# Tuning a nanobody against a DUF952 protein

A phenylalanine juts from a helix on our target, a DUF952 domain-containing protein from Microbacteriaceae. A methionine lies one turn away, with aspartates further along the helix and glutamates in the neighbouring loops. The binder is a 116-residue nanobody.

Target sequence: MDEIVCHIAIADDWGMSRKFGEYEVATRGVPWEPGEYIRACDPADVADVVATVYADVRLPLLRIDCSVAGLARHGVEVTRVDGRPRIHGPIPMNPDAVVGERPLTA

Starting nanobody: QVQLVESGGGLVRTGGSLRLSCAASGSTLRFYYFKWYRQAPGLQREWIATILRRNRTEYASSVEGRFTGSRENEETVYLYLNNLEPEDTAVYYCEVGLFGTGGTYWGQGTQVTVSS

Modelled complex:
């Protein structure tokens, strides 16, 4: 089975990024920069990340599910530090890499 | 408050060149993309270029090969207009979009007039 990692996106950032073919926000509206990473978590950790990292975000949020293998096929590496996944590059807006998009409740 | 200022328009002869500038300021949020549009009197506004981060650019077919967009920094973009024709006469507008809000902003425009 293909490994899935999750990113929590502000819905408006994700929506704009779909128009441009790739997503380049590291976390909470902060732009990703080359040499940095986009914050990710395992599916089981999504609720905790929302409750902590995004506790003060009042904008609509999405859960974005990414295939690790799909990301790799598009030149985007996923690594882990202390068990936490990191996405190293812009997320391509391709169903090979992005396998789920669903609203999160506040 | 976000402010967006176009400049560099003017009167130029057919075959001439101009450089337009668009400068954004007044936001604590980062500027994501810039777009250039133009509008002749009585016509619909026409998208002509998008300038993304890391100088990714896209162009309308009507201007591709003649116009070149570039991004000097996070806040400033240029549009180089080459081989201008009378049909390029229009007010040129810049749009900026911000990270984190979905907000977009427009400038007042800069007039480009191409004479025979």
């Amino acid at each position: 089975m293909d490994e899935i990692v999750c990113h929590i996106a502000i819905a408006d950032d994700w929506g704009m990024s779909r128009k441009f073919g790739e997503y380049e926000v590291a976390t909470r509206g902060v732009p990703w920069e080359p040499g940095e990473y986009i914050r990710a978590c395992d599916p089981a950790d999504v609720a905790d990340v929302v409750a902590t990292v995004y506790a003060d975000v009042r904008l609509p949020l999405l859960r974005i599910d990414c295939s690790v293998a799909g990301l790799a096929r598009h030149g985007v590496e996923v690594t882990r530090v202390d068990g936490r996944p990191r996405i190293h590059g812009p997320i391509p807006m391709n169903p090979d890499a992005v396998v789920g998009e669903r609203p999160l409740t506040a | 408050q976000v402010q967006l200022v176009e400049s560099g328009g003017g009167l130029v002869r057919t075959g001439g060149s101009l450089r337009l500038s668009c400068a954004a300021s007044g936001s604590t949020l980062r500027f994501y993309y810039f777009k250039w549009y133009r509008q002749a009197p009585g016509l619909q506004r026409e998208w002509i270029a998008t300038i993304l981060r890391r100088n990714r650019t896209e162009y309308a077919s009507s201007v591709e090969g003649r116009f070149t967009g570039s991004r000097e920094n996070e806040e400033t973009v240029y549009l180089y207009l080459n081989n201008l024709e009378p049909e390029d006469t229009a007010v040129y507008y810049c749009e900026v979009g911000l990270f984190g809000t979905g907000g977009t902003y427009w400038g007042q425009g800069t007039q480009v007039t191409v004479s025979s």

That phenylalanine is the target's F20. Numbering runs sequentially along each chain, without an antibody numbering scheme. All structures are computed rather than measured, and each change in binding reflects how a prediction model rates the interface. A script chooses the mutations, always in the nanobody, and each design is compared with the baseline, the best design so far.

## 1. R53→P

R53, in CDR2, forms salt bridges with the target's E24 and E33 and a hydrogen bond to its W32 backbone. In simulations of the complex, R53→P binds far less favorably than the baseline. No reliable pose emerges. Proline can supply none of those bonds and may also distort the loop.

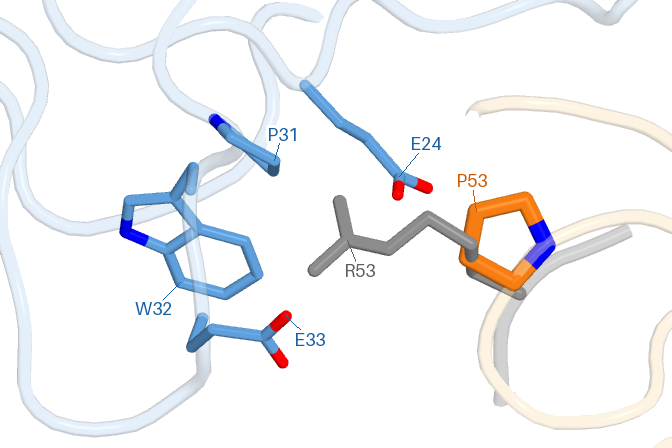
R53→P near the target's E24, W32 and E33, with the old side chain gray, the new one orange and target residues blue. The close-ups each come from a single predicted structure, whose polar contacts are dashed; only those that persist from model to model count as bonds in the text.

## 2. Y32→F/R54→E

Y32, in CDR1, lies against the target's M16, F20 and E24 and hydrogen-bonds to S17. R54, in CDR2, pairs with the target's E22 and E24 and touches P34. With both mutated, predicted affinity falls sharply, and the model cannot place the binder with confidence. Putting an acid among acids is the likelier cause, though Y32 also loses its hydroxyl.

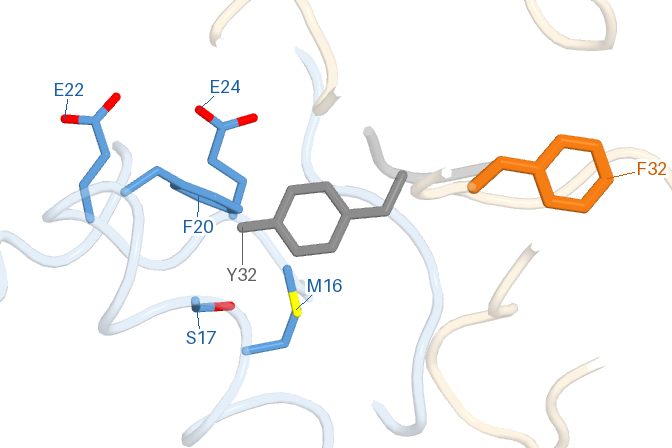
Y32→F near the target's M16, S17 and F20.

## 3. R54→H

This time R54 changes alone, to a histidine facing the target's E22 and E24. Swapped into the baseline, it severely impairs predicted binding and leaves the pose uncertain. Histidine is shorter and mostly neutral, so it probably cannot sustain the salt bridges.

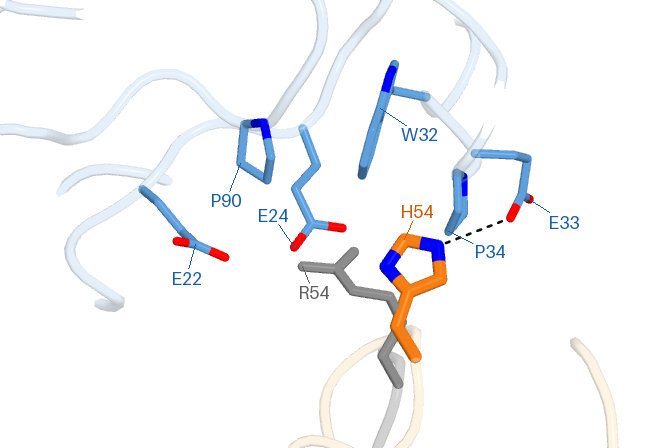
R54→H near the target's E22, E24 and P34.

## 4. R54→K

Lysine keeps the positive charge that R54 offers those glutamates. Predicted affinity is badly compromised, again without a dependable pose. Charge alone seems insufficient: arginine reaches further, and its flat guanidinium group can donate hydrogen bonds in several directions.

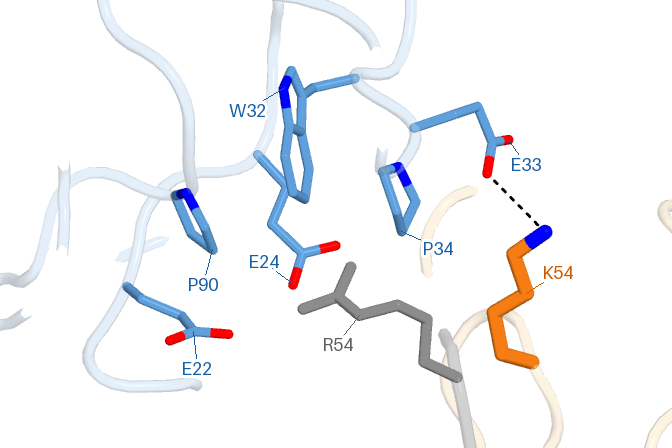
R54→K near the target's E22, E24 and P34.

## 5. T101→S

T101, in CDR3, only grazes the target's D12. Upon T101→S, the complex is predicted to form more readily. Serine hydrogen-bonds to D12 and sits against both D12 and the target's L59. Dropping threonine's methyl group may let the hydroxyl turn toward the aspartate. This becomes the baseline.

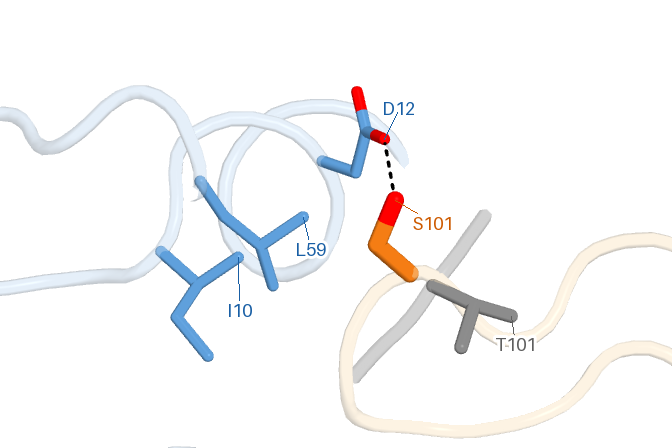
T101→S near the target's I10, D12 and L59.

## 6. K35→F/L98→P

K35, in CDR1, rests against the target's F20, while L98, in CDR3, brushes its M16. In simulation, the double mutant binds much less favorably, and no convincing pose is found. Proline could bend the base of CDR3, or phenylalanine could crowd the helix. This design cannot separate the two.

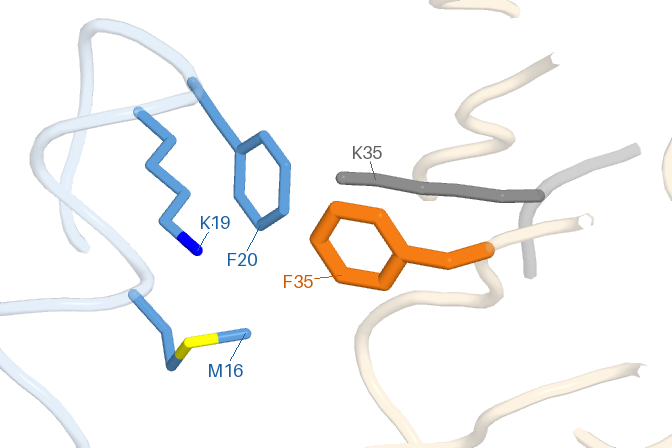
K35→F near the target's M16, K19 and F20.

## 7. Y32→W

The binder's Y32 covers the target's M16, F20 and E24, with its hydroxyl bonded to S17. With tryptophan here, predicted affinity rises. The larger ring spreads along the target helix over D13, M16, S17 and F20, which probably outweighs the lost hydrogen bond. Elsewhere, the binder's K35 slips off F20 and its S101 off L59. The baseline now carries Y32→W and T101→S.

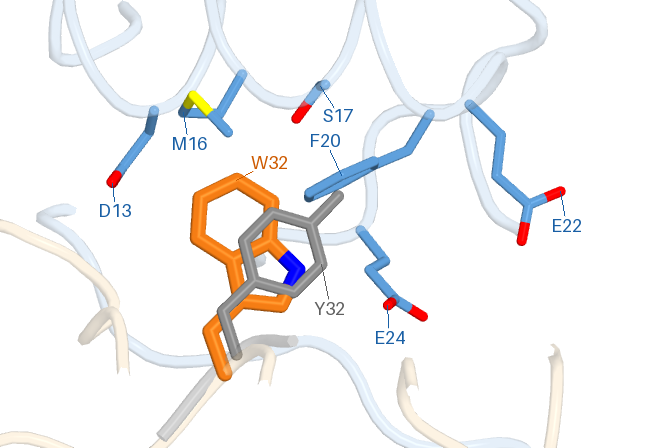
Y32→W near the target's D13, M16, S17 and F20.

## 8. R30→Y/L52→Y

R30, in CDR1, touches the target's P31 and forms a salt bridge with E33. L52, in CDR2, leans on the target's F20. Together, the tyrosines greatly weaken predicted binding.

Y30 meets the target's V30 and P31 but has no salt bridge. Y52 still reaches F20, yet the binder's W32 and Y33 lose hold of it, and R54 parts from the target's E22. Despite some new contacts elsewhere, lost charge pairs and crowding around F20 plausibly dominate.

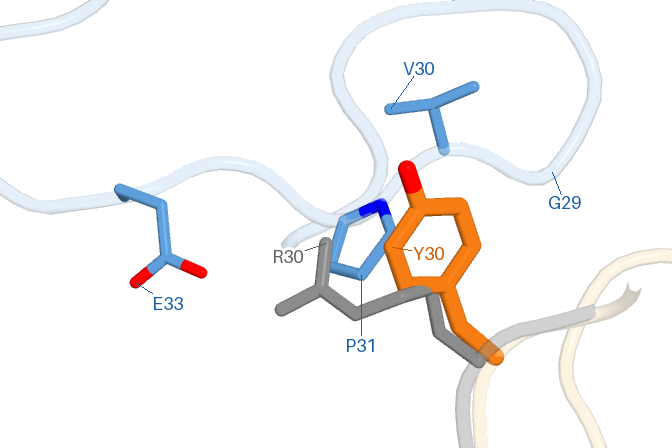
R30→Y near the target's V30, P31 and E33.

## 9. G100→I

G100, in CDR3, hydrogen-bonds through its backbone to the target's D13. With isoleucine, computed affinity is heavily compromised and the binder finds no settled position. A branched side chain may prevent the close approach or backbone shape that glycine allows.

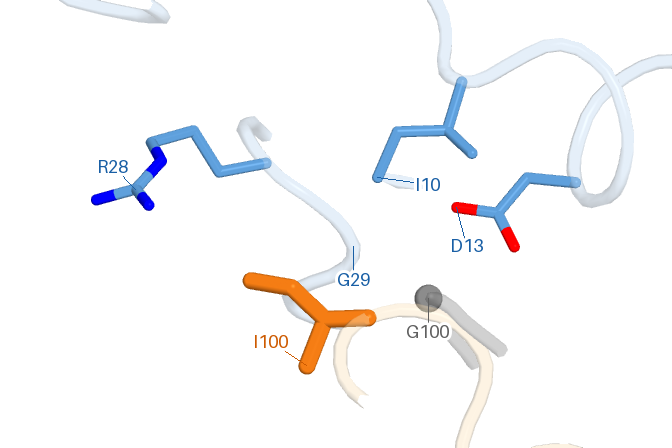
G100→I near the target's I10, D13 and G29.

## 10. R30→G/G102→S

R30 engages the target's P31 and E33, while G102, in CDR3, makes only a glancing contact with its D12. After both mutations, the complex is predicted to form far less readily. S102 settles against D12, but G30 makes no lasting contact. Losing the E33 salt bridge is the likelier cost, as in design 8, although neither design isolates it.

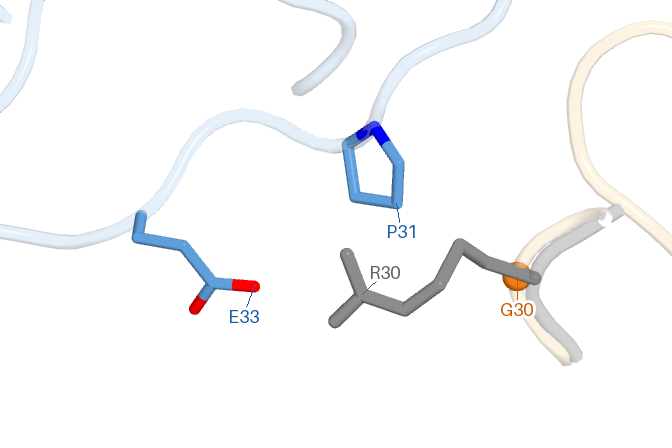
R30→G near the target's P31 and E33.

## 11. Y33→W/R53→E

Y33, in CDR1, lies against the target's M16 and F20, and R53 bridges its E24 and E33. In simulations, this variant binds far less favorably and has no trustworthy pose. Glutamate at 53 would repel arginine's former partners. That could explain the result, so we learn little about tryptophan at 33.

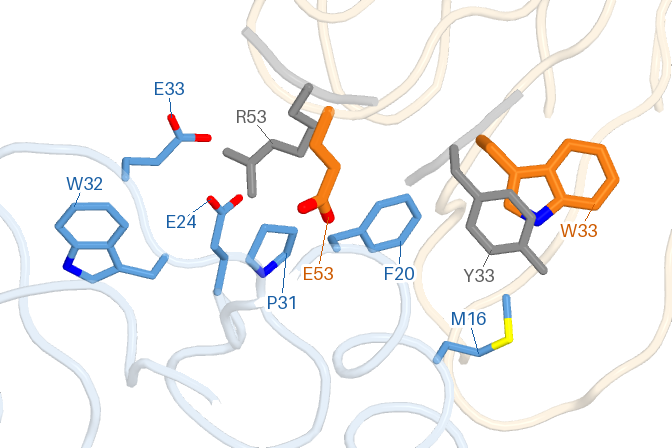
Y33→W/R53→E near the target's M16, F20, E24 and E33.

## 12. K35→F/G102→R

In the current baseline, K35 has no consistent target contact and G102 just skims the target's D12. With this pair of mutations, predicted affinity rises.

F35 joins the cluster around the target's M16 and F20. R102 forms a salt bridge with the target's D12 and reaches P60. Meanwhile, R54 gives up its bridge to E22 and regains contact with P34. Both new residues suit their surroundings, so neither gets sole credit, and both enter the baseline. In hindsight, L98→P looks like the problem in design 6, though the background differs.

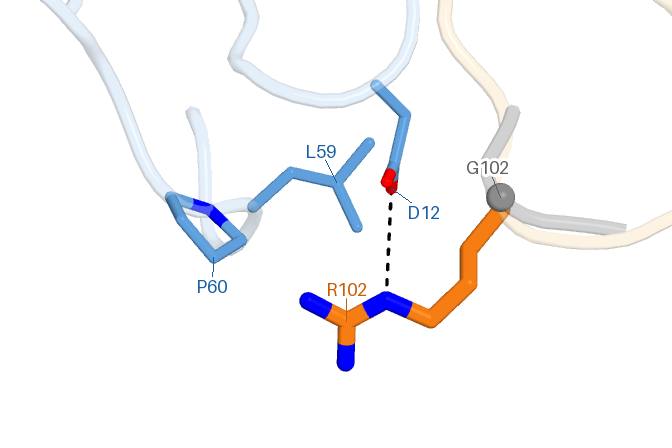
G102→R near the target's D12, L59 and P60.

## 13. R54→L

R54 now pairs with the target's E24 and rests on P34. Swapping in leucine strongly impairs predicted binding, and the pose becomes unreliable. Leucine might suit the proline, but it offers the glutamate nothing.

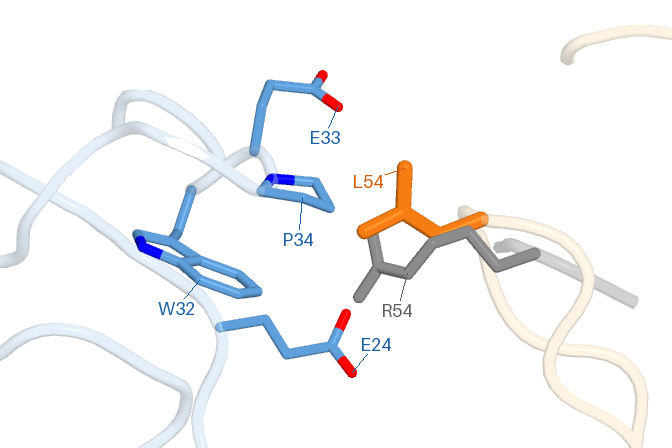
R54→L near the target's E24, E33 and P34.

## 14. G100→L

Leucine, which branches further from the backbone than isoleucine, replaces the glycine bonded to the target's D13. Predicted affinity is severely compromised. L100 touches the target's G29, but the D13 hydrogen bond disappears. R54 also loses the target's P34, and R102 its P60. Both substitutions at 100 suggest that bulk here displaces the loop.

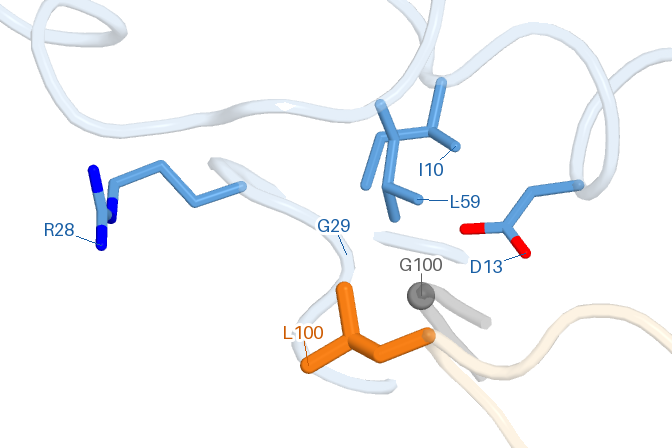
G100→L near the target's D13, G29 and L59.

## 15. R53→N/R102→K

R53 holds the target's E24, E33 and W32 backbone, while R102 pairs with its D12 and touches P60. With both replaced, the modelled complex forms much less readily. N53 hardly reaches E24. K102 lies against the target's D12 and L59 but makes no salt bridge. Charge pairs vanish at both sites, so either mutation could contribute.

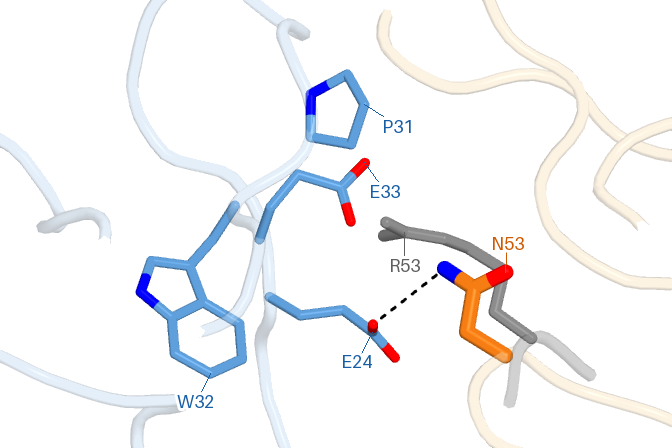
R53→N near the target's E24, W32 and E33.

## 16. R54→Y

Tyrosine brings a ring and a hydroxyl to where R54 meets the target's E24 and P34. In simulation, it binds far less favorably, with no well-defined pose. Taken with the histidine, lysine and leucine variants, this suggests the position needs arginine's charge and shape together.

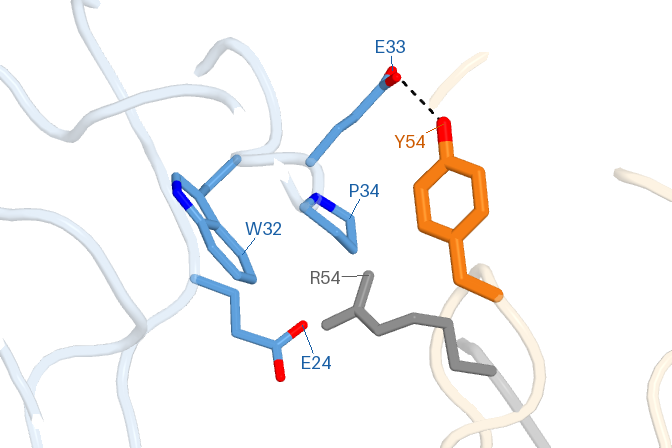
R54→Y near the target's E24, E33 and P34.

## 17. R56→Y/F99→H

R56, in CDR2, forms a salt bridge with the target's E22 and a hydrogen bond to its F20 backbone. F99, in CDR3, covers the target's V25, G29 and P31. With both mutated, predicted affinity drops steeply and the docking is uncertain. The design removes a charge pair and puts a polar ring on a nonpolar patch, and either could be responsible.

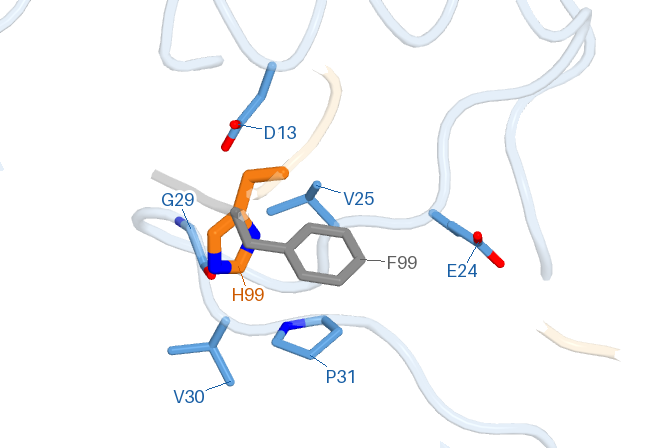
F99→H, laid onto the earlier design's pose, near the target's V25, G29 and P31.

## 18. R56→W/G100→K

R56 grips the target's E22 and F20 backbone, and G100 bonds to its D13. Introduced into the baseline, these mutations greatly impair predicted binding, leaving no credible pose. Lysine might seem a match for D13, but bulk at 100 has already fared poorly. Tryptophan also forfeits the E22 charge pair, so the blame cannot be assigned.

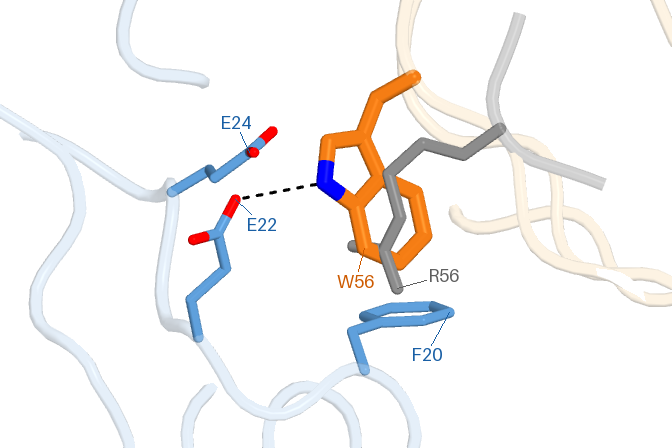
R56→W near the target's F20, E22 and E24.

## 19. F99→P

F99 lays its ring across the target's V25, G29 and P31. With proline, expected affinity is badly compromised. P99 touches the same residues, so the local contacts do not explain the drop. Further along CDR3, R102 loses its salt bridge with the target's D12 and its contact with P60, despite gains in CDR1 and CDR2. Proline may be reshaping the loop.

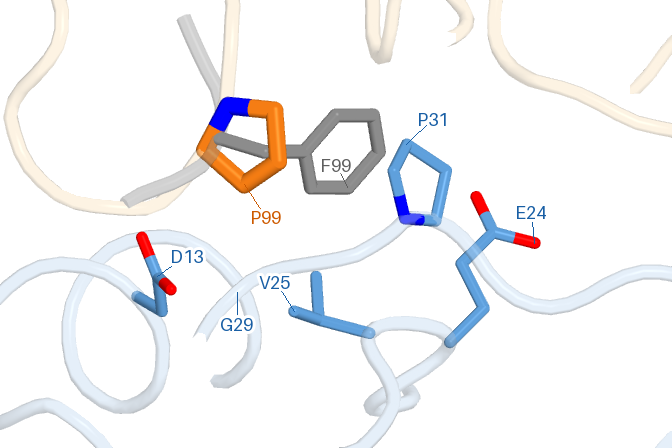
F99→P near the target's V25, G29 and P31.

## The final design

Design 12 is the best overall. It carries Y32→W/K35→F/T101→S/G102→R and is predicted to bind far better than the starting nanobody, with a confidently modelled interface.

Final sequence: QVQLVESGGGLVRTGGSLRLSCAASGSTLRFWYFFWYRQAPGLQREWIATILRRNRTEYASSVEGRFTGSRENEETVYLYLNNLEPEDTAVYYCEVGLFGSRGTYWGQGTQVTVSS

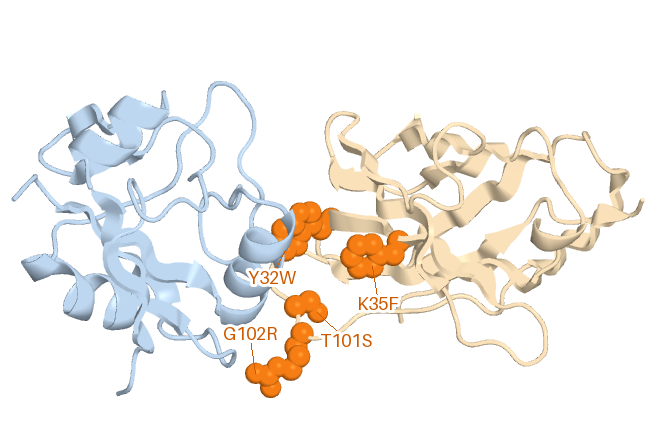
The final complex, with the target pale blue, the binder pale orange and the side chains that differ from the start as orange spheres.

## What this target wants

The predictions favor a nonpolar, largely aromatic cluster around the target's M16 and F20, made from the binder's W32, Y33, F35 and L52. Tryptophan at 32 improves on tyrosine in a single mutation, while F35 helps as part of a pair. A second nonpolar patch, the target's V25, G29 and P31, suits the binder's F99.

Around these patches, they favor arginines facing the target's acids: R30 with E33, R53 with E24 and E33, R54 with E24, R56 with E22, and R102 with D12. The evidence is strongest at 54, where even lysine is a poor substitute. Support for R30, R56 and R102 comes only from paired mutations.

In CDR3, the predictions favor glycine at 100, with its backbone bonded to the target's D13. Serine at 101 helps when introduced, although it is not among the main contacts of the final interface.

They disfavor bulk at 100, proline at 53 or 99 and probably 98, and neutral or acidic replacements for the CDR2 arginines.